Designing a minibinder against an EVE domain-containing protein

This site on an EVE domain-containing protein poses a problem of mixed chemistry. Acidic and basic side chains crowd around a few nonpolar ones, mostly on loops and helices, and covering the nonpolar surface risks stripping water from the charges beside it. All structures and binding outcomes here are computed predictions, not assay results.

Target sequence: MSSVLPDGRNMWIRAFYDFNPEEAGYVGWTNESGQVRALRELNDGDLMLIYGASSAQTKKHMRSHVLGFVEIEARPIRDFEKASEASQLEKKNSGEANLWTYALPIHRAWRALDKLSIERIAPVTYNRAAGQGIGVWGQPLTPDEIATALKIKVTEFALKNPLTD

Starting 67-residue minibinder: MIVELTLEKLKLRKPSENVRQISMRFRDSNGNKAFVTIRLNRKKEILSILIIYGDKVFEFKFKVKLQ

The predicted pose of the binder on its target:
């Protein structure tokens, strides 16, 4: 039997180019406004459903598919030096060293067990975000979309570099 | 204008051997959240203060002299 997602939480969907929370320990934005909005709209323990961005940067098999979930800590991180050395090295090697400098820590993370289209899970919110080109910023799911997302079979995995303590 | 904030959460952290951190979350009377992060050295002298209140952000960094 798969793990069980926490119920009764707000939930966003958000497009990522890659889903590796065990190394990063945080979710980030490239500018201050993304972090500020997330802190205003989300509470400690709220969830983000992560799907693969449709861009060429994303591996083909991940594009527009559900990847997993994260549970966030509602606390601003501005100090890139607190990210894991592995995550910092990966960003330097990819030329992304200054991206995602505004962040929230991750409490828990889950990986989706089935290959699912994000559009089948969150058709209203996903299509709006795609039409506006704002998937990477994060958008709240409707109550019906949350109910559908909570049925996704997942497995929880430990973070190697947690930032929540 | 005076804004009264009610403390909801306080966490003490030790980001490195020489840095102490106080992370706080508050709410105002309308339910708006405020986040305050204070970093201190081992002598408890303030190194920085970050405040996020609604959509406003203030960050102060202080020069600290060693004795």
């Amino acid at each position: 039997m798969s793990s069980v997602l926490p119920d009764g939480r707000n939930m966003w969907i958000r497009a990522f180019y890659d889903f590796n929370p065990e190394e990063a320990g945080y979710v980030g934005w490239t500018n201050e406004s993304g972090q500020v909005r997330a802190l205003r709209e989300l509470n400690d323990g709220d969830l983000m459903l992560i799907y693969g961005a449709s861009s060429a940067q994303t591996k083909k098999h991940m594009r527009s598919h559900v990847l997993g979930f994260v549970e966030i800590e509602a606390r601003p991180i501005r100090d890139f030096e607190k990210a894991s050395e592995a995550s910092q090295l990966e960003k330097k090697n990819s030329g992304e060293a200054n991206l995602w400098t505004y962040a929230l820590p991750i409490h828990r993370a889950w990986r989706a067990l089935d290959k699912l289209s994000i559009e089948r899970i969150a058709p209203v919110t996903y299509n709006r975000a795609a039409g506006q080109g704002i998937g990477v910023w994060g958008q709240p799911l409707t109550p019906d979309e949350i109910a559908t997302a909570l049925k996704i079979k997942v497995t929880e995995f430990a973070l190697k570099n947690p930032l929540t303590d | 204008m005076i804004v009264e904030l009610t403390l909801e959460k306080l966490k003490l952290r030790k980001p490195s051997e020489n840095v102490r951190q106080i992370s706080m979350r508050f709410r105002d009377s309308n339910g708006n959240k405020a986040f305050v992060t204070i970093r201190l050295n081992r002598k408890k002298e303030i190194l920085s203060i970050l405040i996020i209140y609604g959509d406003k952000v203030f960050e102060f960094k202080f020069k600290v002299k060693l004795q």

Initially, binder Phe35, Leu50 and Ile52 gather around target Pro76, while binder Lys33 hydrogen-bonds to the target backbone. Each round mutates the template, meaning the best design so far.

S23D in the binder is expected to raise affinity for the target. On strand 2, Ser23 only grazes target Arg75, whereas aspartate lies against it and forms a salt bridge. The complementary charge probably explains the gain, and this design becomes the template.

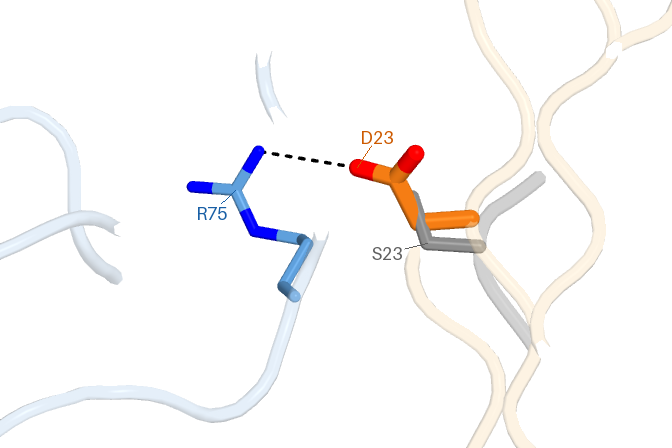
S23D beside target Arg75, with the old side chain gray, the new one orange and the target blue. The close-ups each come from a single predicted structure, whose polar contacts are dashed; some don't hold up in repeat predictions, and the text doesn't count them.

Due to K11R, D23S and T37V, the predicted interaction is badly undermined. Binder Arg11 gains a salt bridge to target Asp165, but Ser23 gives up the one to target Arg75, and binder Arg13 loses target Glu73. Undoing the previous gain likely contributes. The template stays.

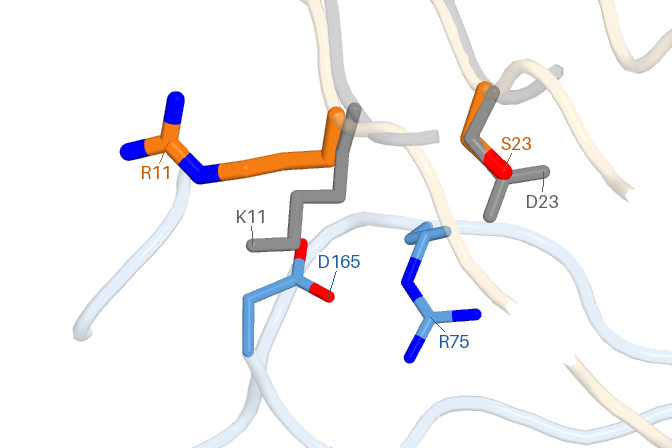
K11R and D23S with target Arg75 and Asp165.

The thing to know about K11Y, R13H and K61S is that together they greatly weaken the modelled interaction. On strand 1, His13 lacks the arginine's salt bridges to target Glu73 and Asp165, while Tyr11 leaves Asp165 for target Glu73 and Arg75. The pose shifts, and new bridges to target Asp44 apparently cannot compensate. The set is dropped.

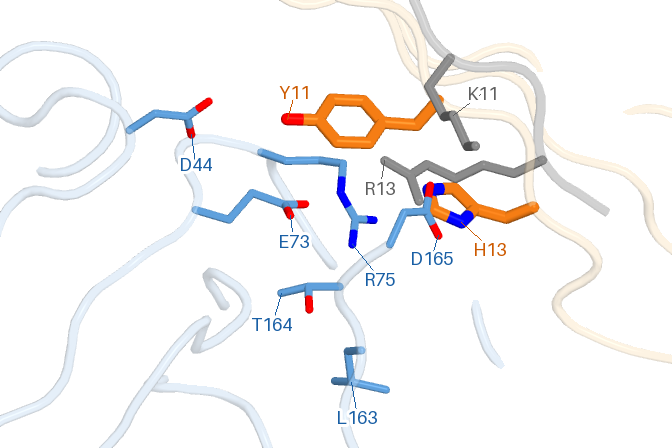
R13H and K11Y with target residues including Glu73, Arg75 and Asp165.

K44E, S48T and E59D are expected to raise affinity, and all enter the template. Binder loop position 44 stays out of contact, Thr48 on strand 4 now brushes target Asp79, and Asp59 on strand 5 keeps the glutamate's bridge to target Arg78. These small differences do not explain the gain.

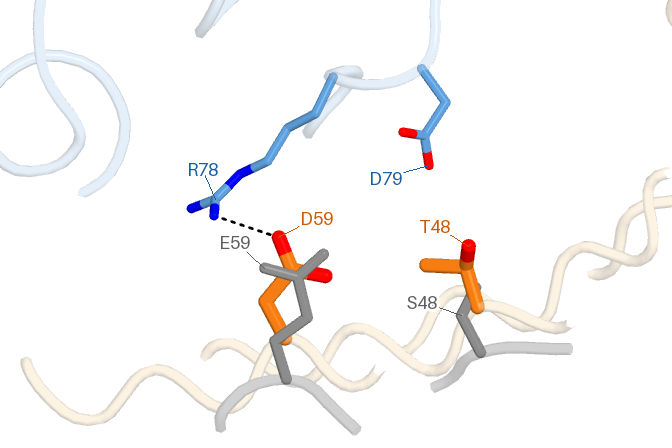
E59D and S48T with target Arg78 and Asp79.

With T37V alone, the predicted interaction is essentially undisturbed. Threonine and valine are similar in size, and either just reaches target Pro76 from strand 3, so the hydroxyl seems unimportant. The template keeps Thr37.

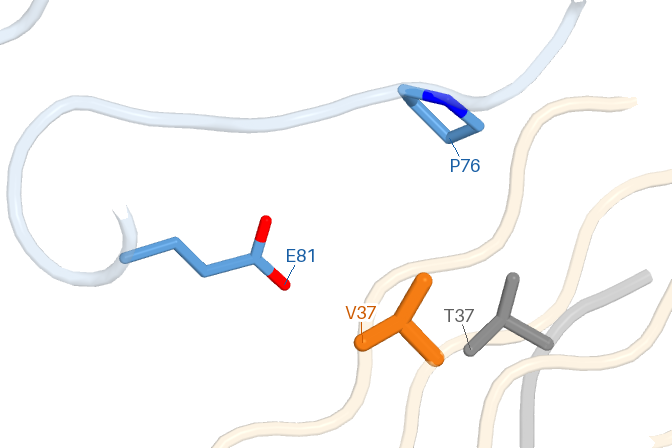
T37V with target Pro76 and Glu81.

L50T, I52L and D55E sharply weaken the modelled interaction and are discarded. On strand 4, Thr50 and Leu52 both lose their predecessors' contact with target Pro76, with Leu52 settling against target Val36. In the following binder loop, Glu55 loses the aspartate's bridge to target Arg40. Lost nonpolar cover and lost charge pairing could each contribute.

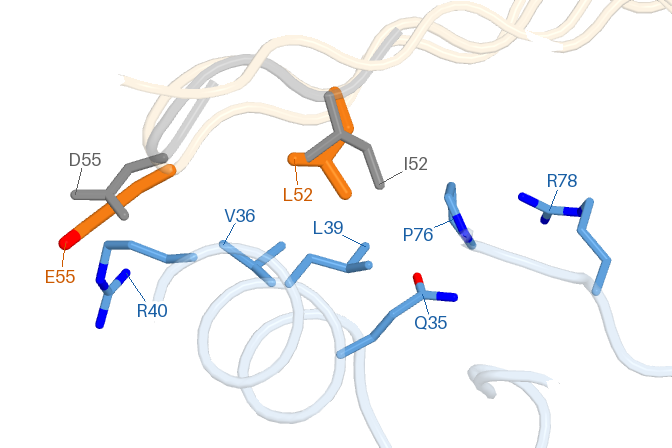
I52L and D55E with target residues including Val36, Arg40 and Pro76.

Q21D, R27L and K33T are expected to lower affinity, so the template stands. From strand 3, Lys33 hydrogen-bonds to target Asn43 and the backbone of target Leu39, Arg40 and Leu42; the short threonine reaches none of them. Binder Leu27 also forfeits the arginine's bond to Asn43. These losses look more consequential than binder position 21 losing its faint contact with target Arg75.

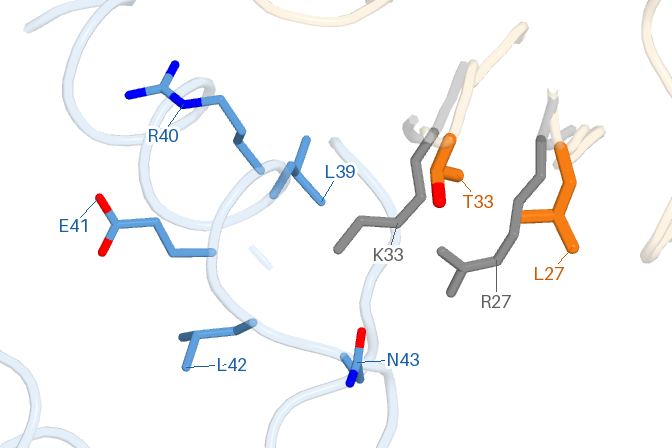
K33T and R27L with target Leu39 through Asn43.

With K11R by itself, the computed interaction is much the same. Binder Lys11 bridges to target Asp165 in this template, while arginine finds no stable partner, suggesting that this bridge is dispensable. The mutation is not carried forward from this round.

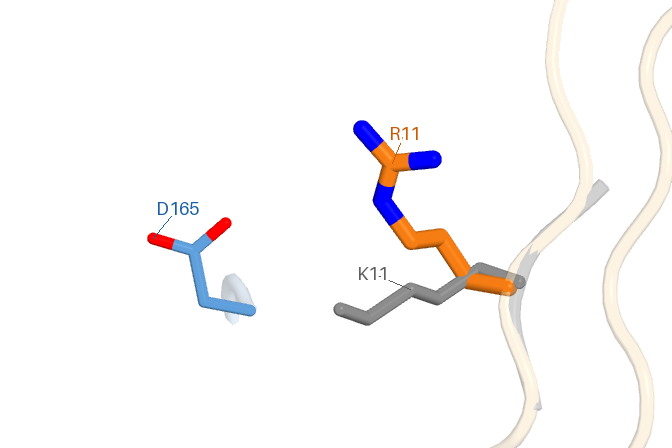
K11R with target Asp165.

The thing to know about E17K is that it leaves the predicted interaction alone. Neither side chain engages the target from this binder loop, which probably explains why reversing the charge matters so little. The template is unchanged.

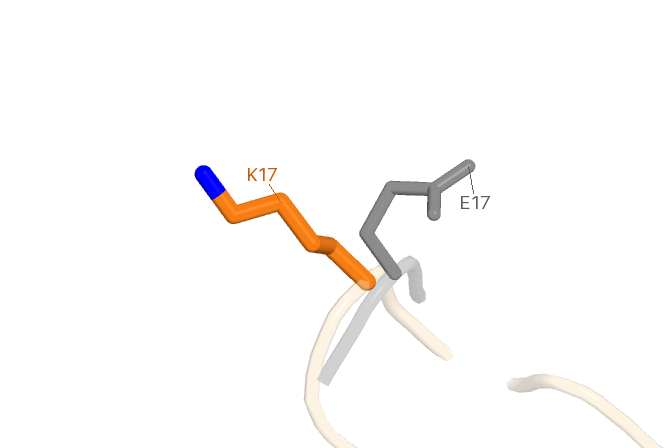
E17K, with no target residue close enough to draw.

K33I, F35I and L50F are expected to lower affinity severely and are rejected. They remove the hydrogen-bonding amine of binder Lys33, take away the ring lying against target Leu39, Ala74 and Pro76, and add bulk beside that proline. No reliable bound arrangement emerges, so there are no new contacts to interpret.

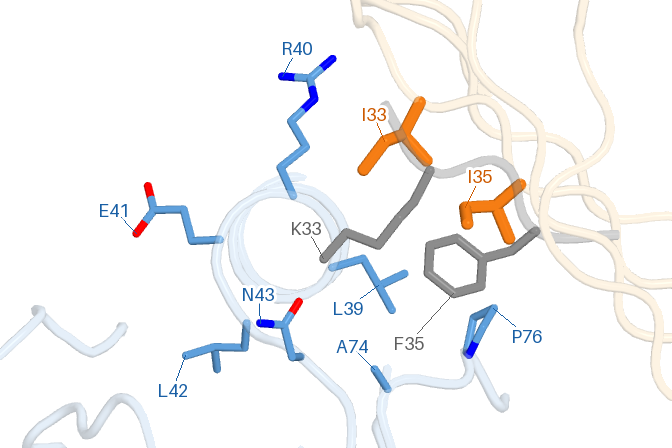
K33I and F35I with target Leu39 through Asn43, Ala74 and Pro76.

With Q21E, the modelled interaction is about as before. Glutamate on strand 2 turns a glancing contact with target Arg75 into a salt bridge, but binder Asp23 already pairs with that arginine, so another acid may add little. The template keeps Gln21.

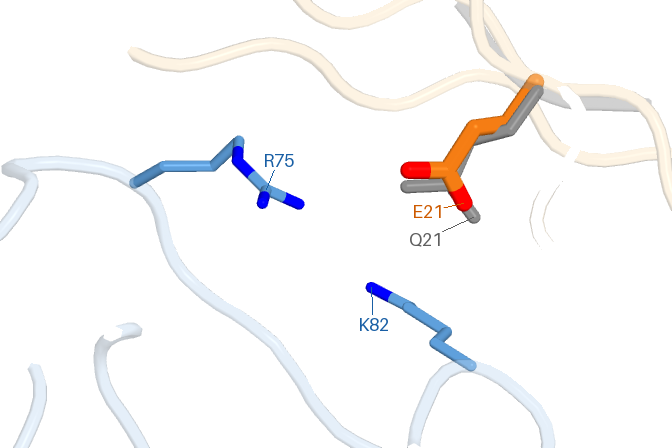
Q21E with target Arg75 and Lys82.

R39L leaves the predicted interaction alone and is not adopted. On strand 3 of this template, Arg39 only skims target Asp79, and leucine makes no lasting contact, so there seems little to lose.

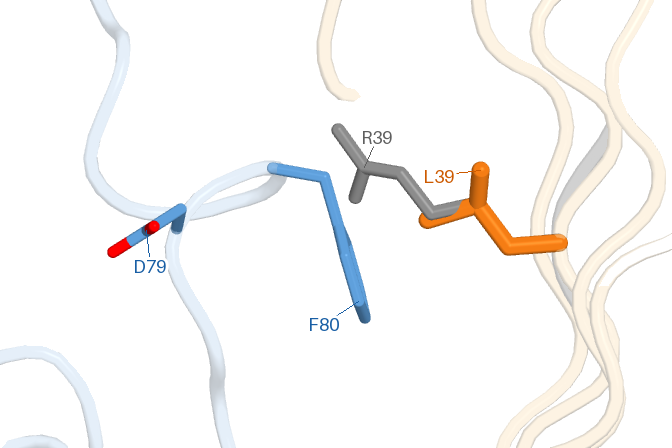
R39L with target Asp79 and Phe80.

S16N, Q21Y and K61I are expected to lower affinity. On strand 5, Ile61 cannot keep the lysine's salt bridge to target Asp79. Binder Tyr21 loses a light touch on target Arg75, loop position 16 remains unengaged, and the charge pairs of binder strand 1 rearrange. The lost Asp79 bridge is one plausible cause, and the template stays.

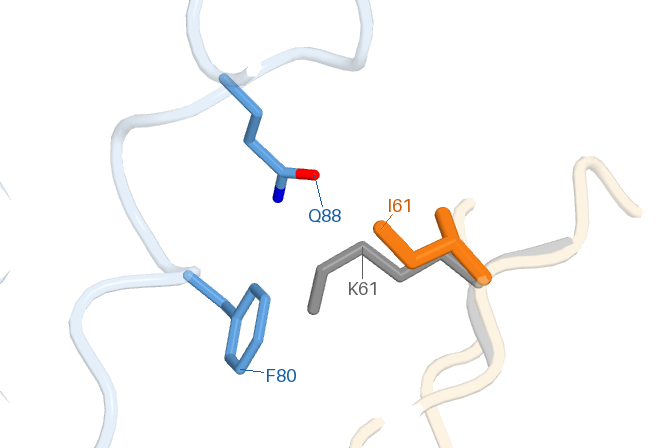
K61I with target Phe80 and Gln88, the old binder laid onto the new pose.

Due to P15K, T37A and D55A, the computed interaction is undermined. Lys15 brings a positive charge from a binder loop close to target Arg75, Ala37 falls short of target Pro76, and Ala55 gives up the bridge to target Arg40. Both repulsion and lost attraction may be at work. None is kept.

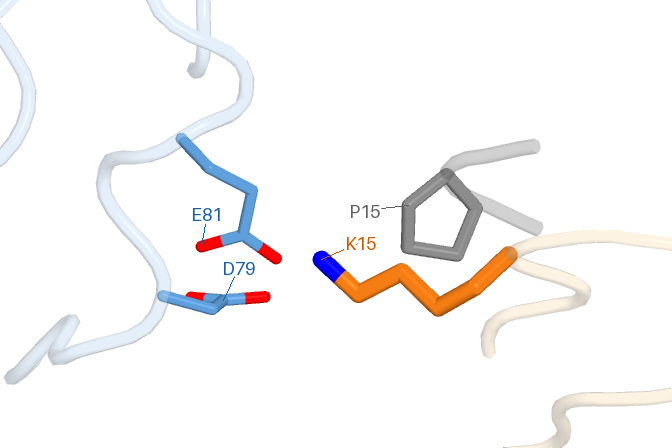
P15K with target Asp79 and Glu81.

The thing to know about K11R, K33Y and R39A is that they strengthen the predicted interaction, giving a new template. Binder Tyr33 trades the lysine's hydrogen bonds for one to the backbone of target Asp44 and rests against target Asn43 and Ala74. Binder Arg25 now bridges to Asp44 and bonds to the Ala74 backbone, though binder Arg27 releases Asn43. Binder Arg11 keeps the bridge to target Asp165, and Ala39 loses only a marginal contact. Tyrosine is the likeliest contributor, but it is not tested alone.

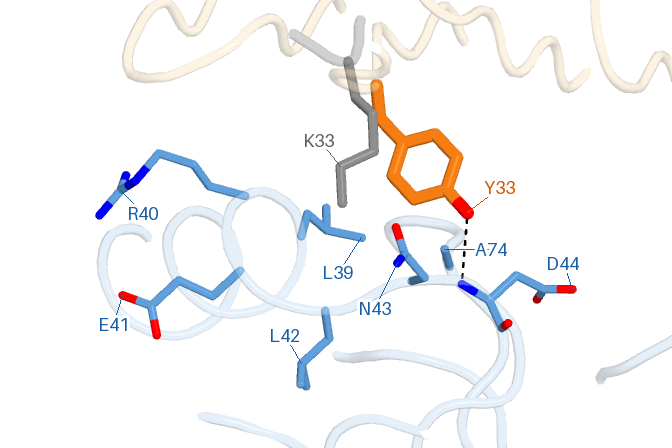
K33Y with target Leu39 through Asp44 and Ala74.

Q21E, Y33K and T37V are expected to lower affinity, so the template holds. Binder Lys33 recovers its old hydrogen bonds and Glu21 bridges to target Arg75 and Lys82, but binder Asp23 loses its bridge to Arg75, and binder Lys9 and Arg13 lose theirs to target Glu73. Since Q21E and T37V are individually neutral on the earlier template, losing the tyrosine is the probable cause.

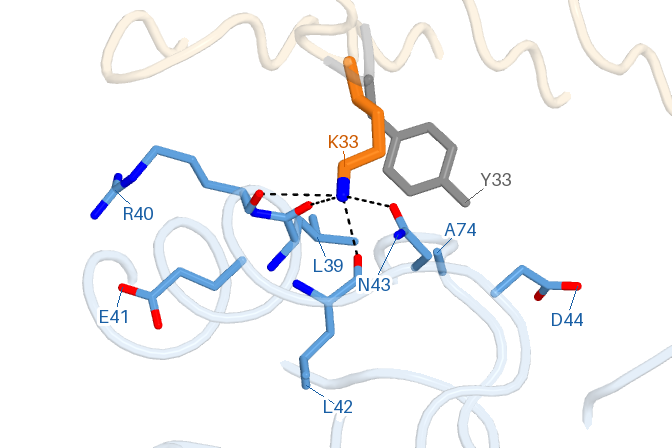
Y33K with target Leu39 through Asp44 and Ala74.

The best design comes from round 15 and carries K11R, S23D, K33Y, R39A, K44E, S48T and E59D. It is predicted to bind far better than the starting design, with a confidently modelled interface.

Final sequence: MIVELTLEKLRLRKPSENVRQIDMRFRDSNGNYAFVTIALNRKEEILTILIIYGDKVFDFKFKVKLQ

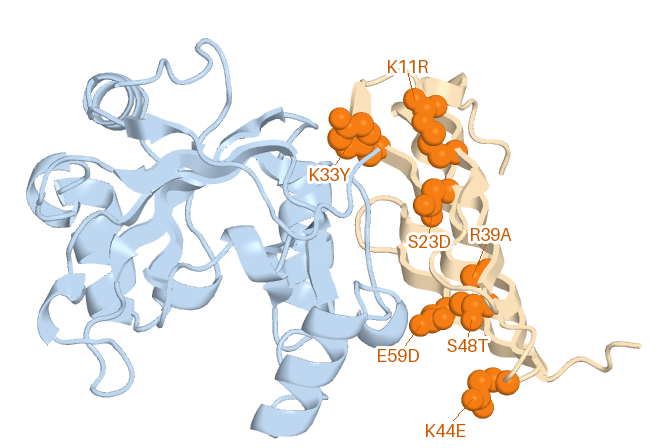
The final complex, with the target pale blue, the binder pale orange and side chains that differ from the start as orange spheres.

The predictions favor a nonpolar center ringed by matched charges. Binder Phe35, Leu50 and Ile52 cover target Pro76, and position 33 appears to want a long hydrogen-bonding side chain, with tyrosine preferred to lysine. Binder Asp23, Asp55 and Asp59 meet target Arg75, Arg40 and Arg78 respectively, with Asp23 the only gain demonstrated by a single mutation. Basic side chains at binder positions 9, 11 and 13 face target Glu73 and Asp165, while binder Arg25 meets target Asp44.

The combined mutations argue against reshaping the nonpolar cluster, shortening binder position 33, stripping positive charge from strand 1 or adding it near target Arg75. Nor does an extra salt bridge to an already paired arginine appear to buy any predicted affinity.